# Editing a nanobody against an S4 domain protein

The target is an RNA-binding S4 domain-containing protein from Enterobacterales.

Target sequence: MKEKPTETVRLDKWLWAARFYKTRALAREMIEGGKVHYNGQRSKPGKIVELDAMLTLRQGNDERTVRIIGITEQRRPASEAVNLYEETAESIEKREKNGPGAQNERPDHAAP

Starting nanobody, numbered sequentially along its chain: EVQLVESGGGLVQAGGSLRLSCVASGINFDLYAMAWYRQPPGNERDWVATIISDATFYADSVKGRFTVSRDNAKNTLYLQMNSLEPEDTATYYCWDLLRDIWGQGTLVTVSS

Predicted structure:
Amino acid sequence: MKEKPTETVRLDKWLWAARFYKTRALAREMIEGGKVHYNGQRSKPGKIVELDAMLTLRQGNDERTVRIIGITEQRRPASEAVNLYEETAESIEKREKNGPGAQNERPDHAAP
Amino acid sequence: EVQLVESGGGLVQAGGSLRLSCVASGINFDLYAMAWYRQPPGNERDWVATIISDATFYADSVKGRFTVSRDNAKNTLYLQMNSLEPEDTATYYCWDLLRDIWGQGTLVTVSS
């Protein structure tokens, strides 16, 4: 029985496919600029991604840590792209601690 | 004002073992996503090992010989190095992936 070849996907293409970056060129730039680490390793855009690898990546002022749980070279709609990775609980907690002020428009009144 | 300080480096004979420590200091420090890198004399800094949450990753050249671990109660990251080879000679650095903070390094010299 002959199996089909396993899909191999470059890191720059995977980041684009999973919608972390708008273009593959931006993904490459971010990898080369040290804003993306693969298993804590500085990497190259051509690194072939593996299931269960951990990515640490920077999006503006936010940092995310995600585990790769799906591999495709096709850019998925946002609702499907979230199925390609799992953000760690620590990463989510950190962002929620820093960002939940959108519902609270009143600044805290502080009197020293 | 978070600082990382490595220790445990020194001179060791080939085949020997060494345990490196990286102590984090600063208020509310955690060691969630940490890595070890090394810089051989005259060369670029190379990835050695990463620990993110409960996941560990190793460079092929050290797999099976080195073990990364941490003790969050002591704010300490460890690298247990066994079966050392002269090619392991380098300055070893710990790195906090999310804060982008490096230690000053500890020198390991493996003599033949």
């Amino acid at each position: 029985m002959k199996e089909k070849p396993t899909e191999t996907v470059r890191l720059d293409k995977w980041l684009w496919a999973a919608r972390f970056y708008k273009t593959r060129a931006l993904a490459r730039e971010m990898i080369e600029g040290g804003k993306v680490h693969y298993n804590g390793q500085r990497s190259k855009p051509g690194k072939i991604v593996e299931l269960d690898a951990m990515l640490t990546l920077r999006q503006g002022n936010d940092e995310r840590t995600v585990r790769i749980i799906g591999i495709t070279e096709q850019r998925r709609p946002a609702s499907e792209a979230v199925n390609l990775y799992e953000e760690t609980a620590e990463s989510i907690e950190k962002r929620e601690k820093n960002g939940p002020g959108a519902q609270n428009e009143r600044p805290d009144h502080a009197a020293p | 004002e978070v600082q990382l300080v490595e220790s445990g480096g020194g001179l060791v004979q080939a085949g020997g073992s060494l345990r490196l420590s990286c102590v984090a200091s600063g208020i509310n420090f955690d060691l969630y996503a940490m890595a070890w890198y090394r810089q051989p004399p005259g060369n670029e800094r190379d990835w050695v090992a990463t620990i993110i949450s409960d996941a560990t990753f190793y460079a092929d050249s050290v797999k099976g010989r080195f073990t990364v671990s941490r003790d969050n109660a002591k704010n300490t990251l460890y690298l247990q190095m066994n079966s050392l080879e002269p090619e392991d000679t380098a300055t070893y650095y710990c790195w906090d992936l999310l804060r982008d903070i490096w230690g000053q390094g500890t020198l390991v010299t493996v003599s033949s």

All structures and binding outcomes here are computed predictions, and none comes from an assay.

## Round 1

Problem: The starting nanobody is the first template, meaning the best design so far. Is predicted binding worse or better on changing its CDR3 leucine 98 to phenylalanine?

Solution: Worse. Leu98 only grazes the target's Thr56, Glu63, Thr65 and Lys94, while Phe98 rests against Thr56 and Glu63. That looks like a closer fit, so the contacts do not explain the loss. The template is unchanged.

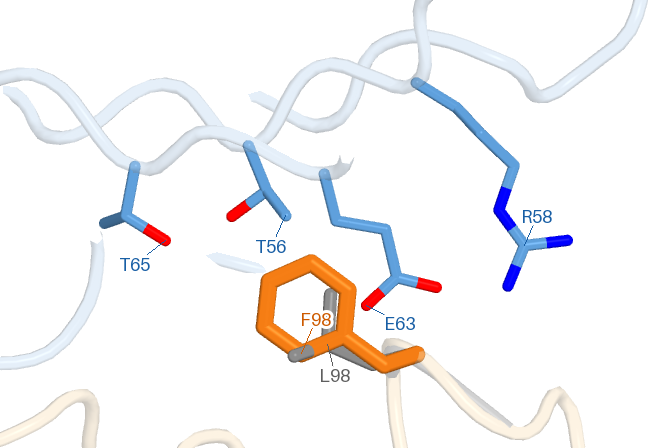
Leucine 98 to phenylalanine, with the old binder laid onto the new pose, the old side chain in gray, the new one in orange, and target Thr56, Arg58, Glu63 and Thr65 in blue. The close-ups each come from a single predicted structure, whose polar contacts are dashed; the text goes by what most predictions agree on, which may be fewer bonds.

## Round 2

Problem: For modelled binding, is alanine 33 to asparagine, in CDR1, an upgrade or a downgrade?

Solution: Neither; a sideways move. Ala33 has no consistent partner, whereas Asn33 hydrogen-bonds to Thr65 on a target strand. An amide must give up bonds to water to make such a contact, which may cancel the gain. Ala33 stays.

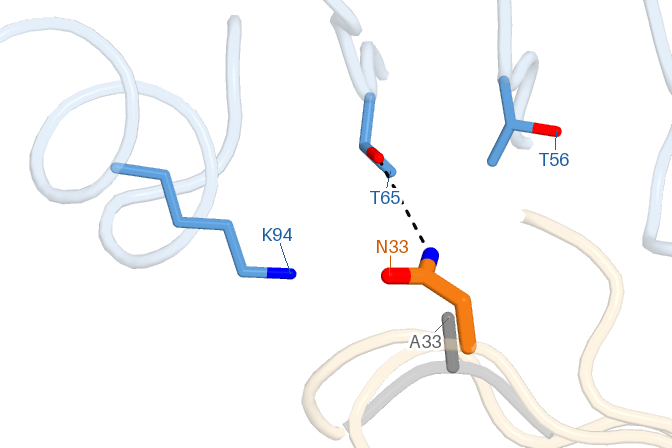
Alanine 33 to asparagine, with target Thr56, Thr65 and Lys94.

## Round 3

Problem: What's the predicted binding verdict on threonine 50 to tryptophan, in CDR2?

Solution: Unfavorable: much weaker binding is expected. Thr50 hydrogen-bonds to the backbone of target Asn39 and sits against loop residues Asn39 and Gly40. With Trp50, no reliable binding pose emerges. The bulky indole probably cannot fit where a short side chain reaches the target's backbone. The edit is dropped.

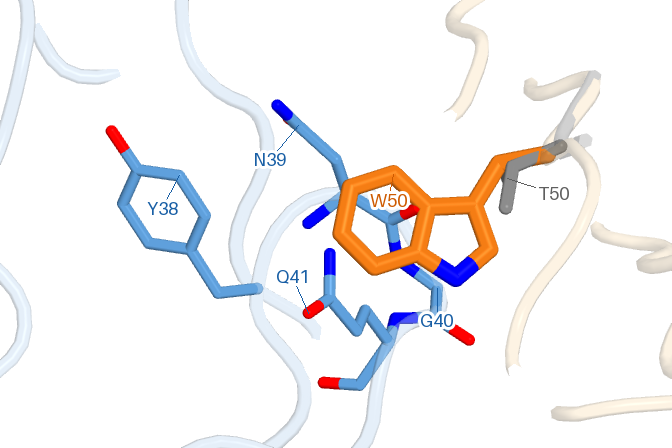
Threonine 50 to tryptophan, with the variant laid onto the earlier pose beside target Tyr38, Asn39, Gly40 and Gln41.

## Round 4

Problem: Is computed binding worse or better on changing phenylalanine 57 to asparagine, in CDR2?

Solution: Far worse. Phe57 lies against the target's Asn39 and Met54, while the Asn57 variant cannot be placed on the target with confidence. A small polar amide is likely a poor substitute for a hydrophobic side chain covering this patch. The template keeps Phe57.

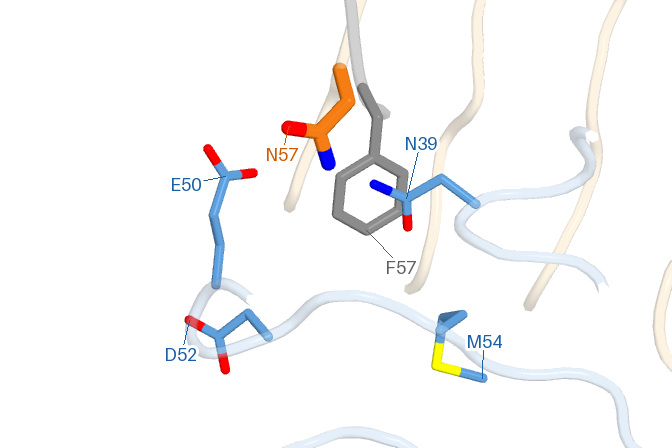
Phenylalanine 57 to asparagine, with target Asn39, Glu50, Asp52 and Met54.

## Round 5

Problem: For predicted binding, is threonine 50 to serine, in CDR2, an upgrade or a downgrade?

Solution: An upgrade. Ser50 keeps the hydrogen bond to the backbone of target Asn39 but gives up threonine's packing against Asn39 and Gly40. Meanwhile, the binder's Ile52 gains contact with Asn39. Removing a methyl group while keeping the hydroxyl may let this target loop settle more comfortably against CDR2. Ser50 enters the template.

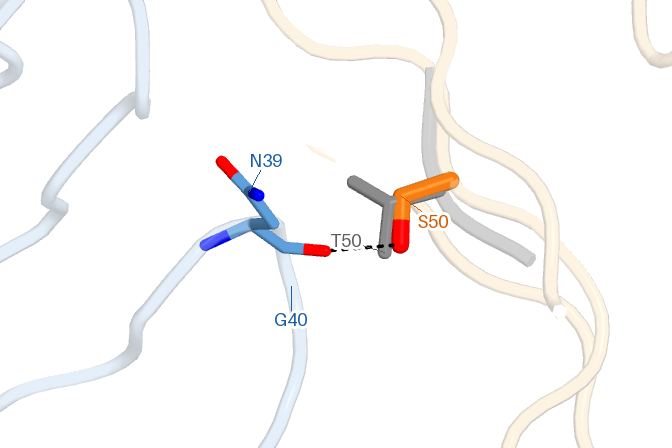
Threonine 50 to serine, with target Asn39 and Gly40.

## Round 6

Problem: What's the modelled binding verdict on leucine 97 to isoleucine, in CDR3?

Solution: Favorable: stronger predicted binding. Leu97 touches the target's Gly40, while Ile97 also reaches the strand residues His37 and Thr56. The two side chains are equal in size and both hydrophobic, so the gain likely comes from shape, with a branch nearer the backbone suiting this surface. Ile97 joins Ser50 in the template.

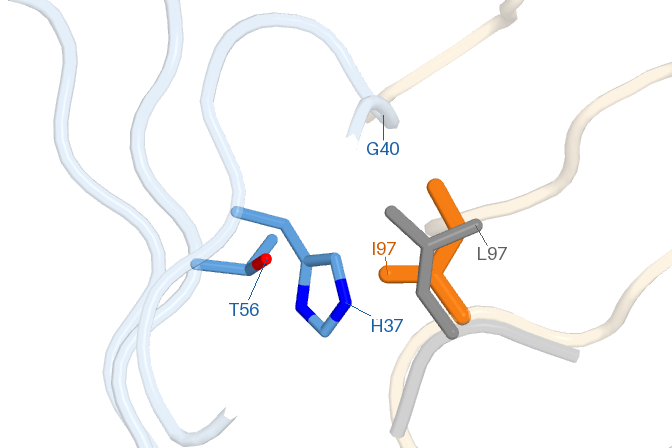
Leucine 97 to isoleucine, with target His37, Gly40 and Thr56.

## Round 7

Problem: Is binding expected to be worse or better on changing phenylalanine 57 to isoleucine, in CDR2?

Solution: Neither; about unchanged. Ile57 retains phenylalanine's contact with target Asn39 and loses the one with Met54. Set beside the asparagine result, this suggests that hydrophobic bulk matters more here than an aromatic ring or the Met54 contact itself. Phe57 stays.

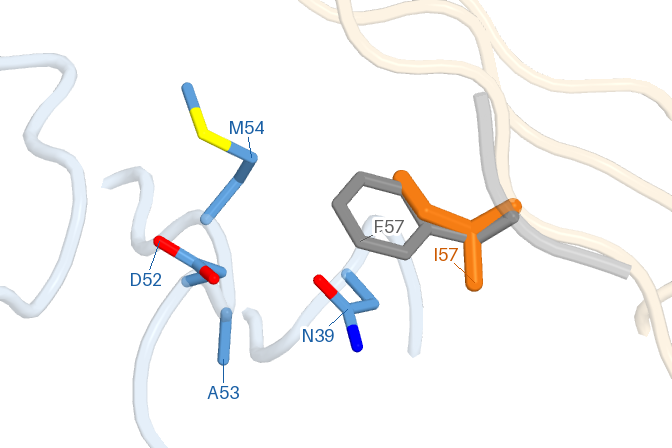
Phenylalanine 57 to isoleucine, with target Asn39, Asp52, Ala53 and Met54.

## Round 8

Problem: For computed binding, is serine 53 to threonine, in CDR2, an upgrade or a downgrade?

Solution: A downgrade. Ser53 sits against target Thr88 and hydrogen-bonds to Glu90, in a helix. Thr53 touches both but lacks the hydrogen bond. Its extra methyl group may keep the hydroxyl from pointing at the carboxylate. The template keeps Ser53.

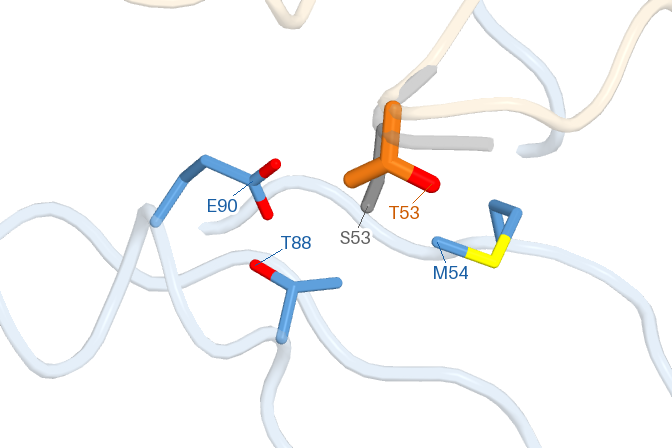
Serine 53 to threonine, with target Met54, Thr88 and Glu90.

## Round 9

Problem: With Ser50 and Ile97 now in the template, what's the predicted binding verdict on leucine 98 to phenylalanine?

Solution: Favorable: stronger binding is expected. In this template Leu98 already rests against target Thr56 and Glu63. Phe98 keeps both contacts, adds target Leu57, and hydrogen-bonds through its own backbone to target Arg58. Elsewhere, binder Ile97 loses contact with Thr56, and binder Arg99 is no longer close to the like charge of target Lys94.

The same edit fares worse in round 1, so its value depends on its surroundings. The neighboring Ile97 may help position the ring, but no variant separates its influence from that of Ser50. Phe98 is carried forward.

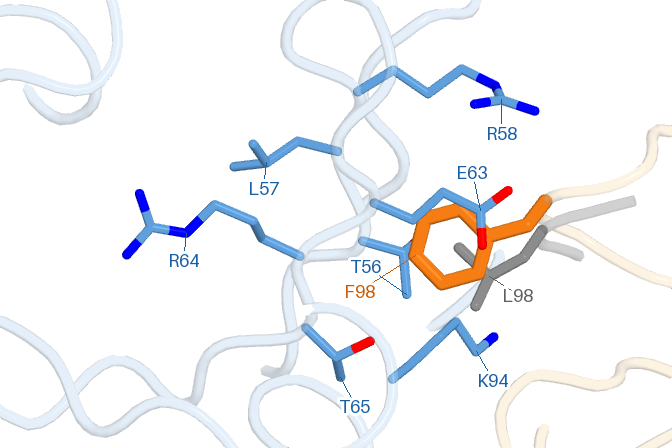
Leucine 98 to phenylalanine, with target residues including Thr56, Leu57, Arg58, Glu63 and Lys94.

## Round 10

Problem: Is modelled binding worse or better on changing isoleucine 52 to glutamate, in CDR2?

Solution: Far worse. Ile52 nestles against target Asn39 and Met54. Glu52 instead hydrogen-bonds to target His37 and Thr56 and touches Gly40, and the binder shifts. Its Tyr32 gains contacts with target Glu63, Thr65 and Lys94, but its Tyr37, Ser50 and Ser53 lose their hydrogen bonds to target Gly40, Asn39 and Glu90, respectively. The carboxylate seems to find polar partners at the expense of an arrangement that the hydrophobic isoleucine supports. Ile52 stays.

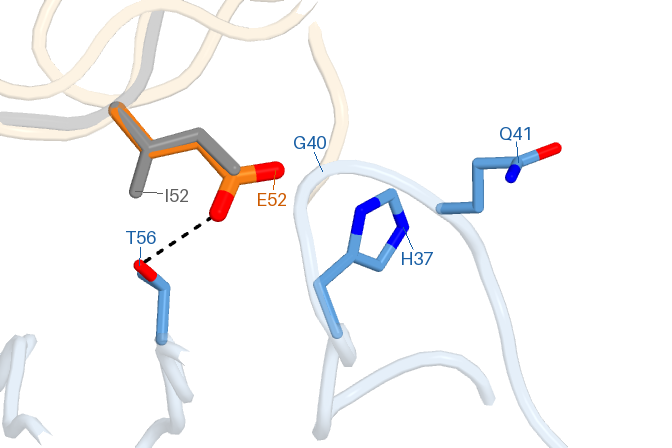
Isoleucine 52 to glutamate, with the old binder laid onto the new pose beside target His37, Gly40, Gln41 and Thr56.

## Round 11

Problem: For predicted binding, is serine 53 to tyrosine, in CDR2, an upgrade or a downgrade?

Solution: A large downgrade. Tyr53 trades serine's hydrogen bond to target Glu90 for one to Thr65, and spreads over Thr65, Thr88, Glu90 and Ser91. Binder Ile52 and Ile97 gain contacts with target Thr56 and Gly40, respectively. However, binder Tyr32 leaves Glu90, and framework Tyr37 loses its bond to the Gly40 backbone. Making room for the ring probably disturbs the wider interface. The edit is dropped.

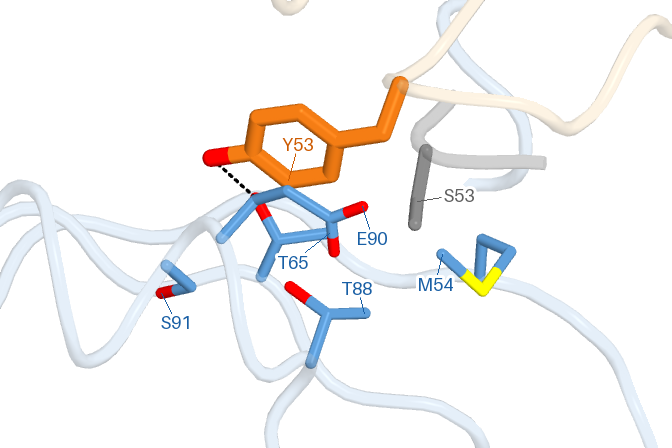
Serine 53 to tyrosine, with target Met54, Thr65, Thr88, Glu90 and Ser91.

## Round 12

Problem: What's the computed binding verdict on serine 50 to glutamate, in CDR2?

Solution: Unfavorable: much weaker predicted binding. Ser50 hydrogen-bonds to the backbone of target Asn39, whereas the Glu50 variant has no dependable pose. Glutamate is longer, and its charged carboxylate cannot donate a hydrogen bond as a hydroxyl does, so both size and chemistry may count against it. Ser50 stays.

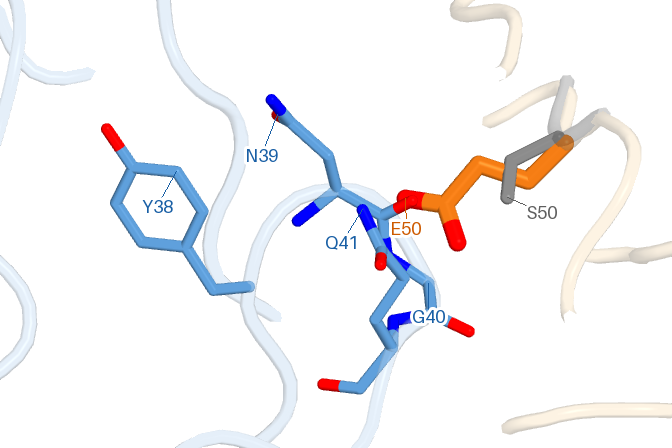
Serine 50 to glutamate, with the variant laid onto the earlier pose beside target Tyr38, Asn39, Gly40 and Gln41.

## Round 13

Problem: Is predicted binding worse or better on changing serine 53 to arginine, in CDR2?

Solution: Far worse. Arg53 lies against target Thr88 and Glu90 and replaces serine's hydrogen bond to Glu90 with a salt bridge. Binder Tyr32 gains contact with target Thr65 and a hydrogen bond to Thr88, while binder Ile52 reaches target Thr56. These gains do not explain the outcome, though every replacement tried here is larger than serine, which suggests limited room. The template keeps Ser53.

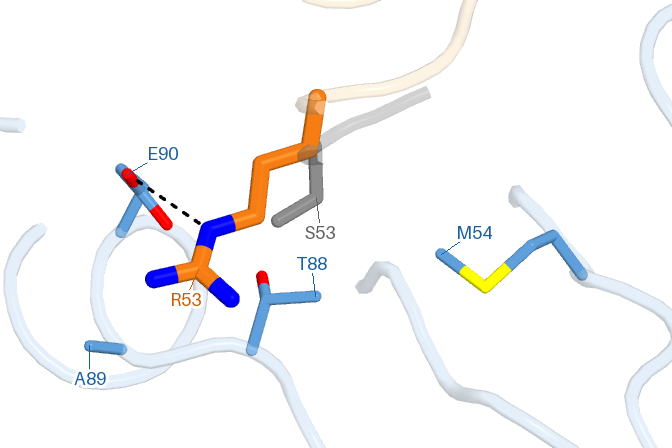
Serine 53 to arginine, with target Met54, Thr88, Ala89 and Glu90.

## Round 14

Problem: For modelled binding, is serine 50 to glutamine, in CDR2, an upgrade or a downgrade?

Solution: A large downgrade. Where Ser50 bonds to the backbone of target Asn39, Gln50 leaves the binder's placement uncertain. Glutamine is about the size of glutamate but neutral, so charge alone is unlikely to explain round 12. Excess size is the simplest explanation that covers tryptophan, glutamate and glutamine. Ser50 remains.

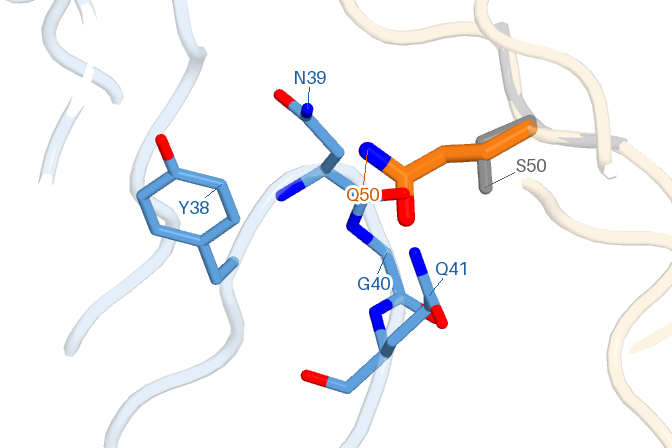
Serine 50 to glutamine, with the variant laid onto the earlier pose beside target Tyr38, Asn39, Gly40 and Gln41.

## Round 15

Problem: What's the predicted binding verdict on tyrosine 32 to aspartate, in CDR1?

Solution: Indifferent: no real change. Tyr32 leans on target Glu90. Asp32 also touches Glu90, bringing negative charges together, but forms a salt bridge with target Lys94. Attraction and repulsion along this helix may roughly cancel. Tyr32 stays.

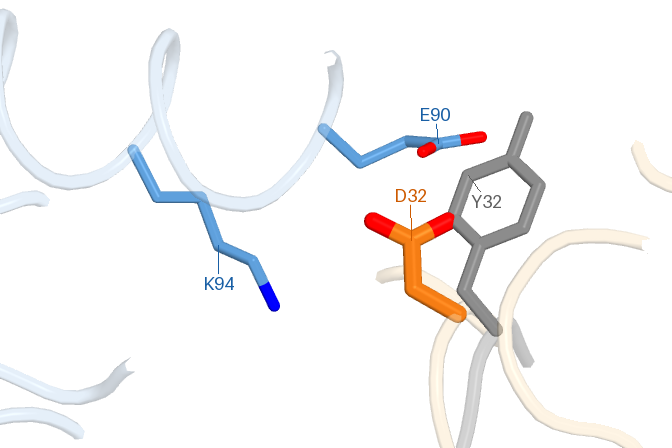
Tyrosine 32 to aspartate, with target Glu90 and Lys94.

## Round 16

Problem: Is computed binding worse or better on changing phenylalanine 98 to alanine, in CDR3?

Solution: Worse. Ala98 keeps its backbone hydrogen bond to target Arg58 but loses the ring's contacts with Thr56, Leu57 and Glu63. Because the bond survives, the loss suggests that the ring's packing across these strands contributes in its own right in this template. Phe98 is retained.

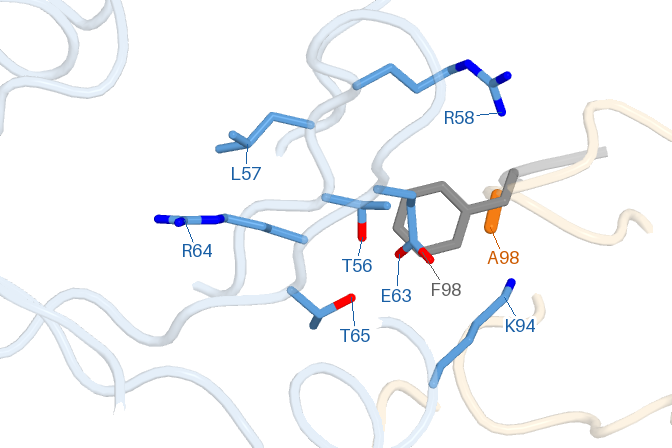
Phenylalanine 98 to alanine, with target residues including Thr56, Leu57, Arg58 and Glu63.

## Round 17

Problem: For predicted binding, is isoleucine 52 to serine, in CDR2, an upgrade or a downgrade?

Solution: A large downgrade. Ser52 exchanges isoleucine's contacts with target Asn39 and Met54 for hydrogen bonds to Thr56 and Thr65, and the pose changes. Binder Tyr32 moves from target Glu90 to Glu63 and Thr65, while binder Tyr37 and Ser50 lose their bonds to the target backbone at Gly40 and Asn39. Small, neutral serine breaks these bonds just as glutamate does, pointing to lost hydrophobic packing as the shared cause. Ile52 stays.

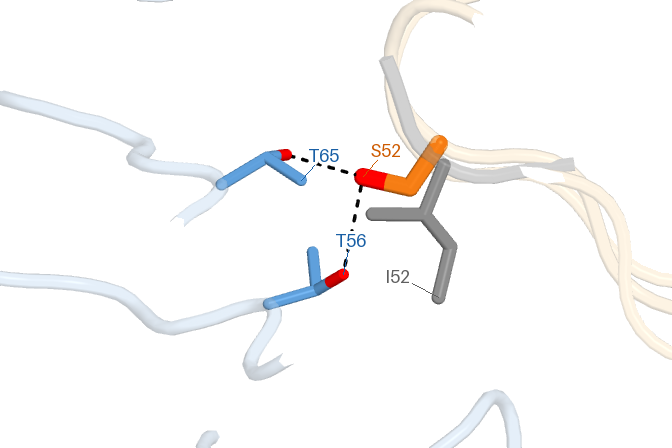
Isoleucine 52 to serine, with the old binder laid onto the new pose beside target Thr56 and Thr65.

## The best design

The best design is the template from round 9, which carries threonine 50 to serine, leucine 97 to isoleucine and leucine 98 to phenylalanine. It is predicted to bind far better than the starting nanobody, and its interface is modelled with confidence.

Final sequence: EVQLVESGGGLVQAGGSLRLSCVASGINFDLYAMAWYRQPPGNERDWVASIISDATFYADSVKGRFTVSRDNAKNTLYLQMNSLEPEDTATYYCWDIFRDIWGQGTLVTVSS

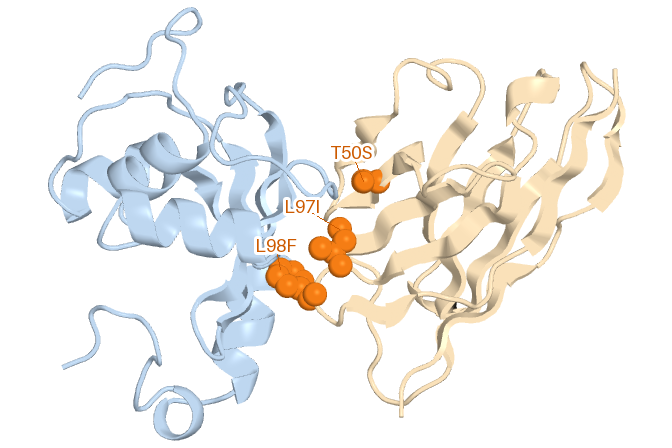
The whole final complex, with the target in pale blue, the binder in pale orange, and the side chains that differ from the start as orange spheres.

## What this target wants from a binder

In CDR2, the predictions favor small hydroxyl side chains at binder positions 50 and 53, where serines bond to the target's Asn39 backbone and to Glu90, respectively. They favor hydrophobic side chains near target Asn39 and Met54: isoleucine at 52, and phenylalanine or isoleucine at 57.

In CDR3, they favor Ile97 against target His37 and, with Ser50 and Ile97 in place, Phe98 across target Thr56, Leu57 and Glu63. The CDR1 edits tried at 32 and 33 make little difference. Binder Asp30, Tyr37, Trp47, Ala55 and Trp95 also meet the target, though no edit tests them directly.

The predictions argue against enlarging the binder's serines at 50 and 53, placing polar residues at 52 or 57, and trimming 98 to alanine. They also disfavor new contacts that come at the cost of the hydrogen bonds to the target's backbone at Asn39 and Gly40.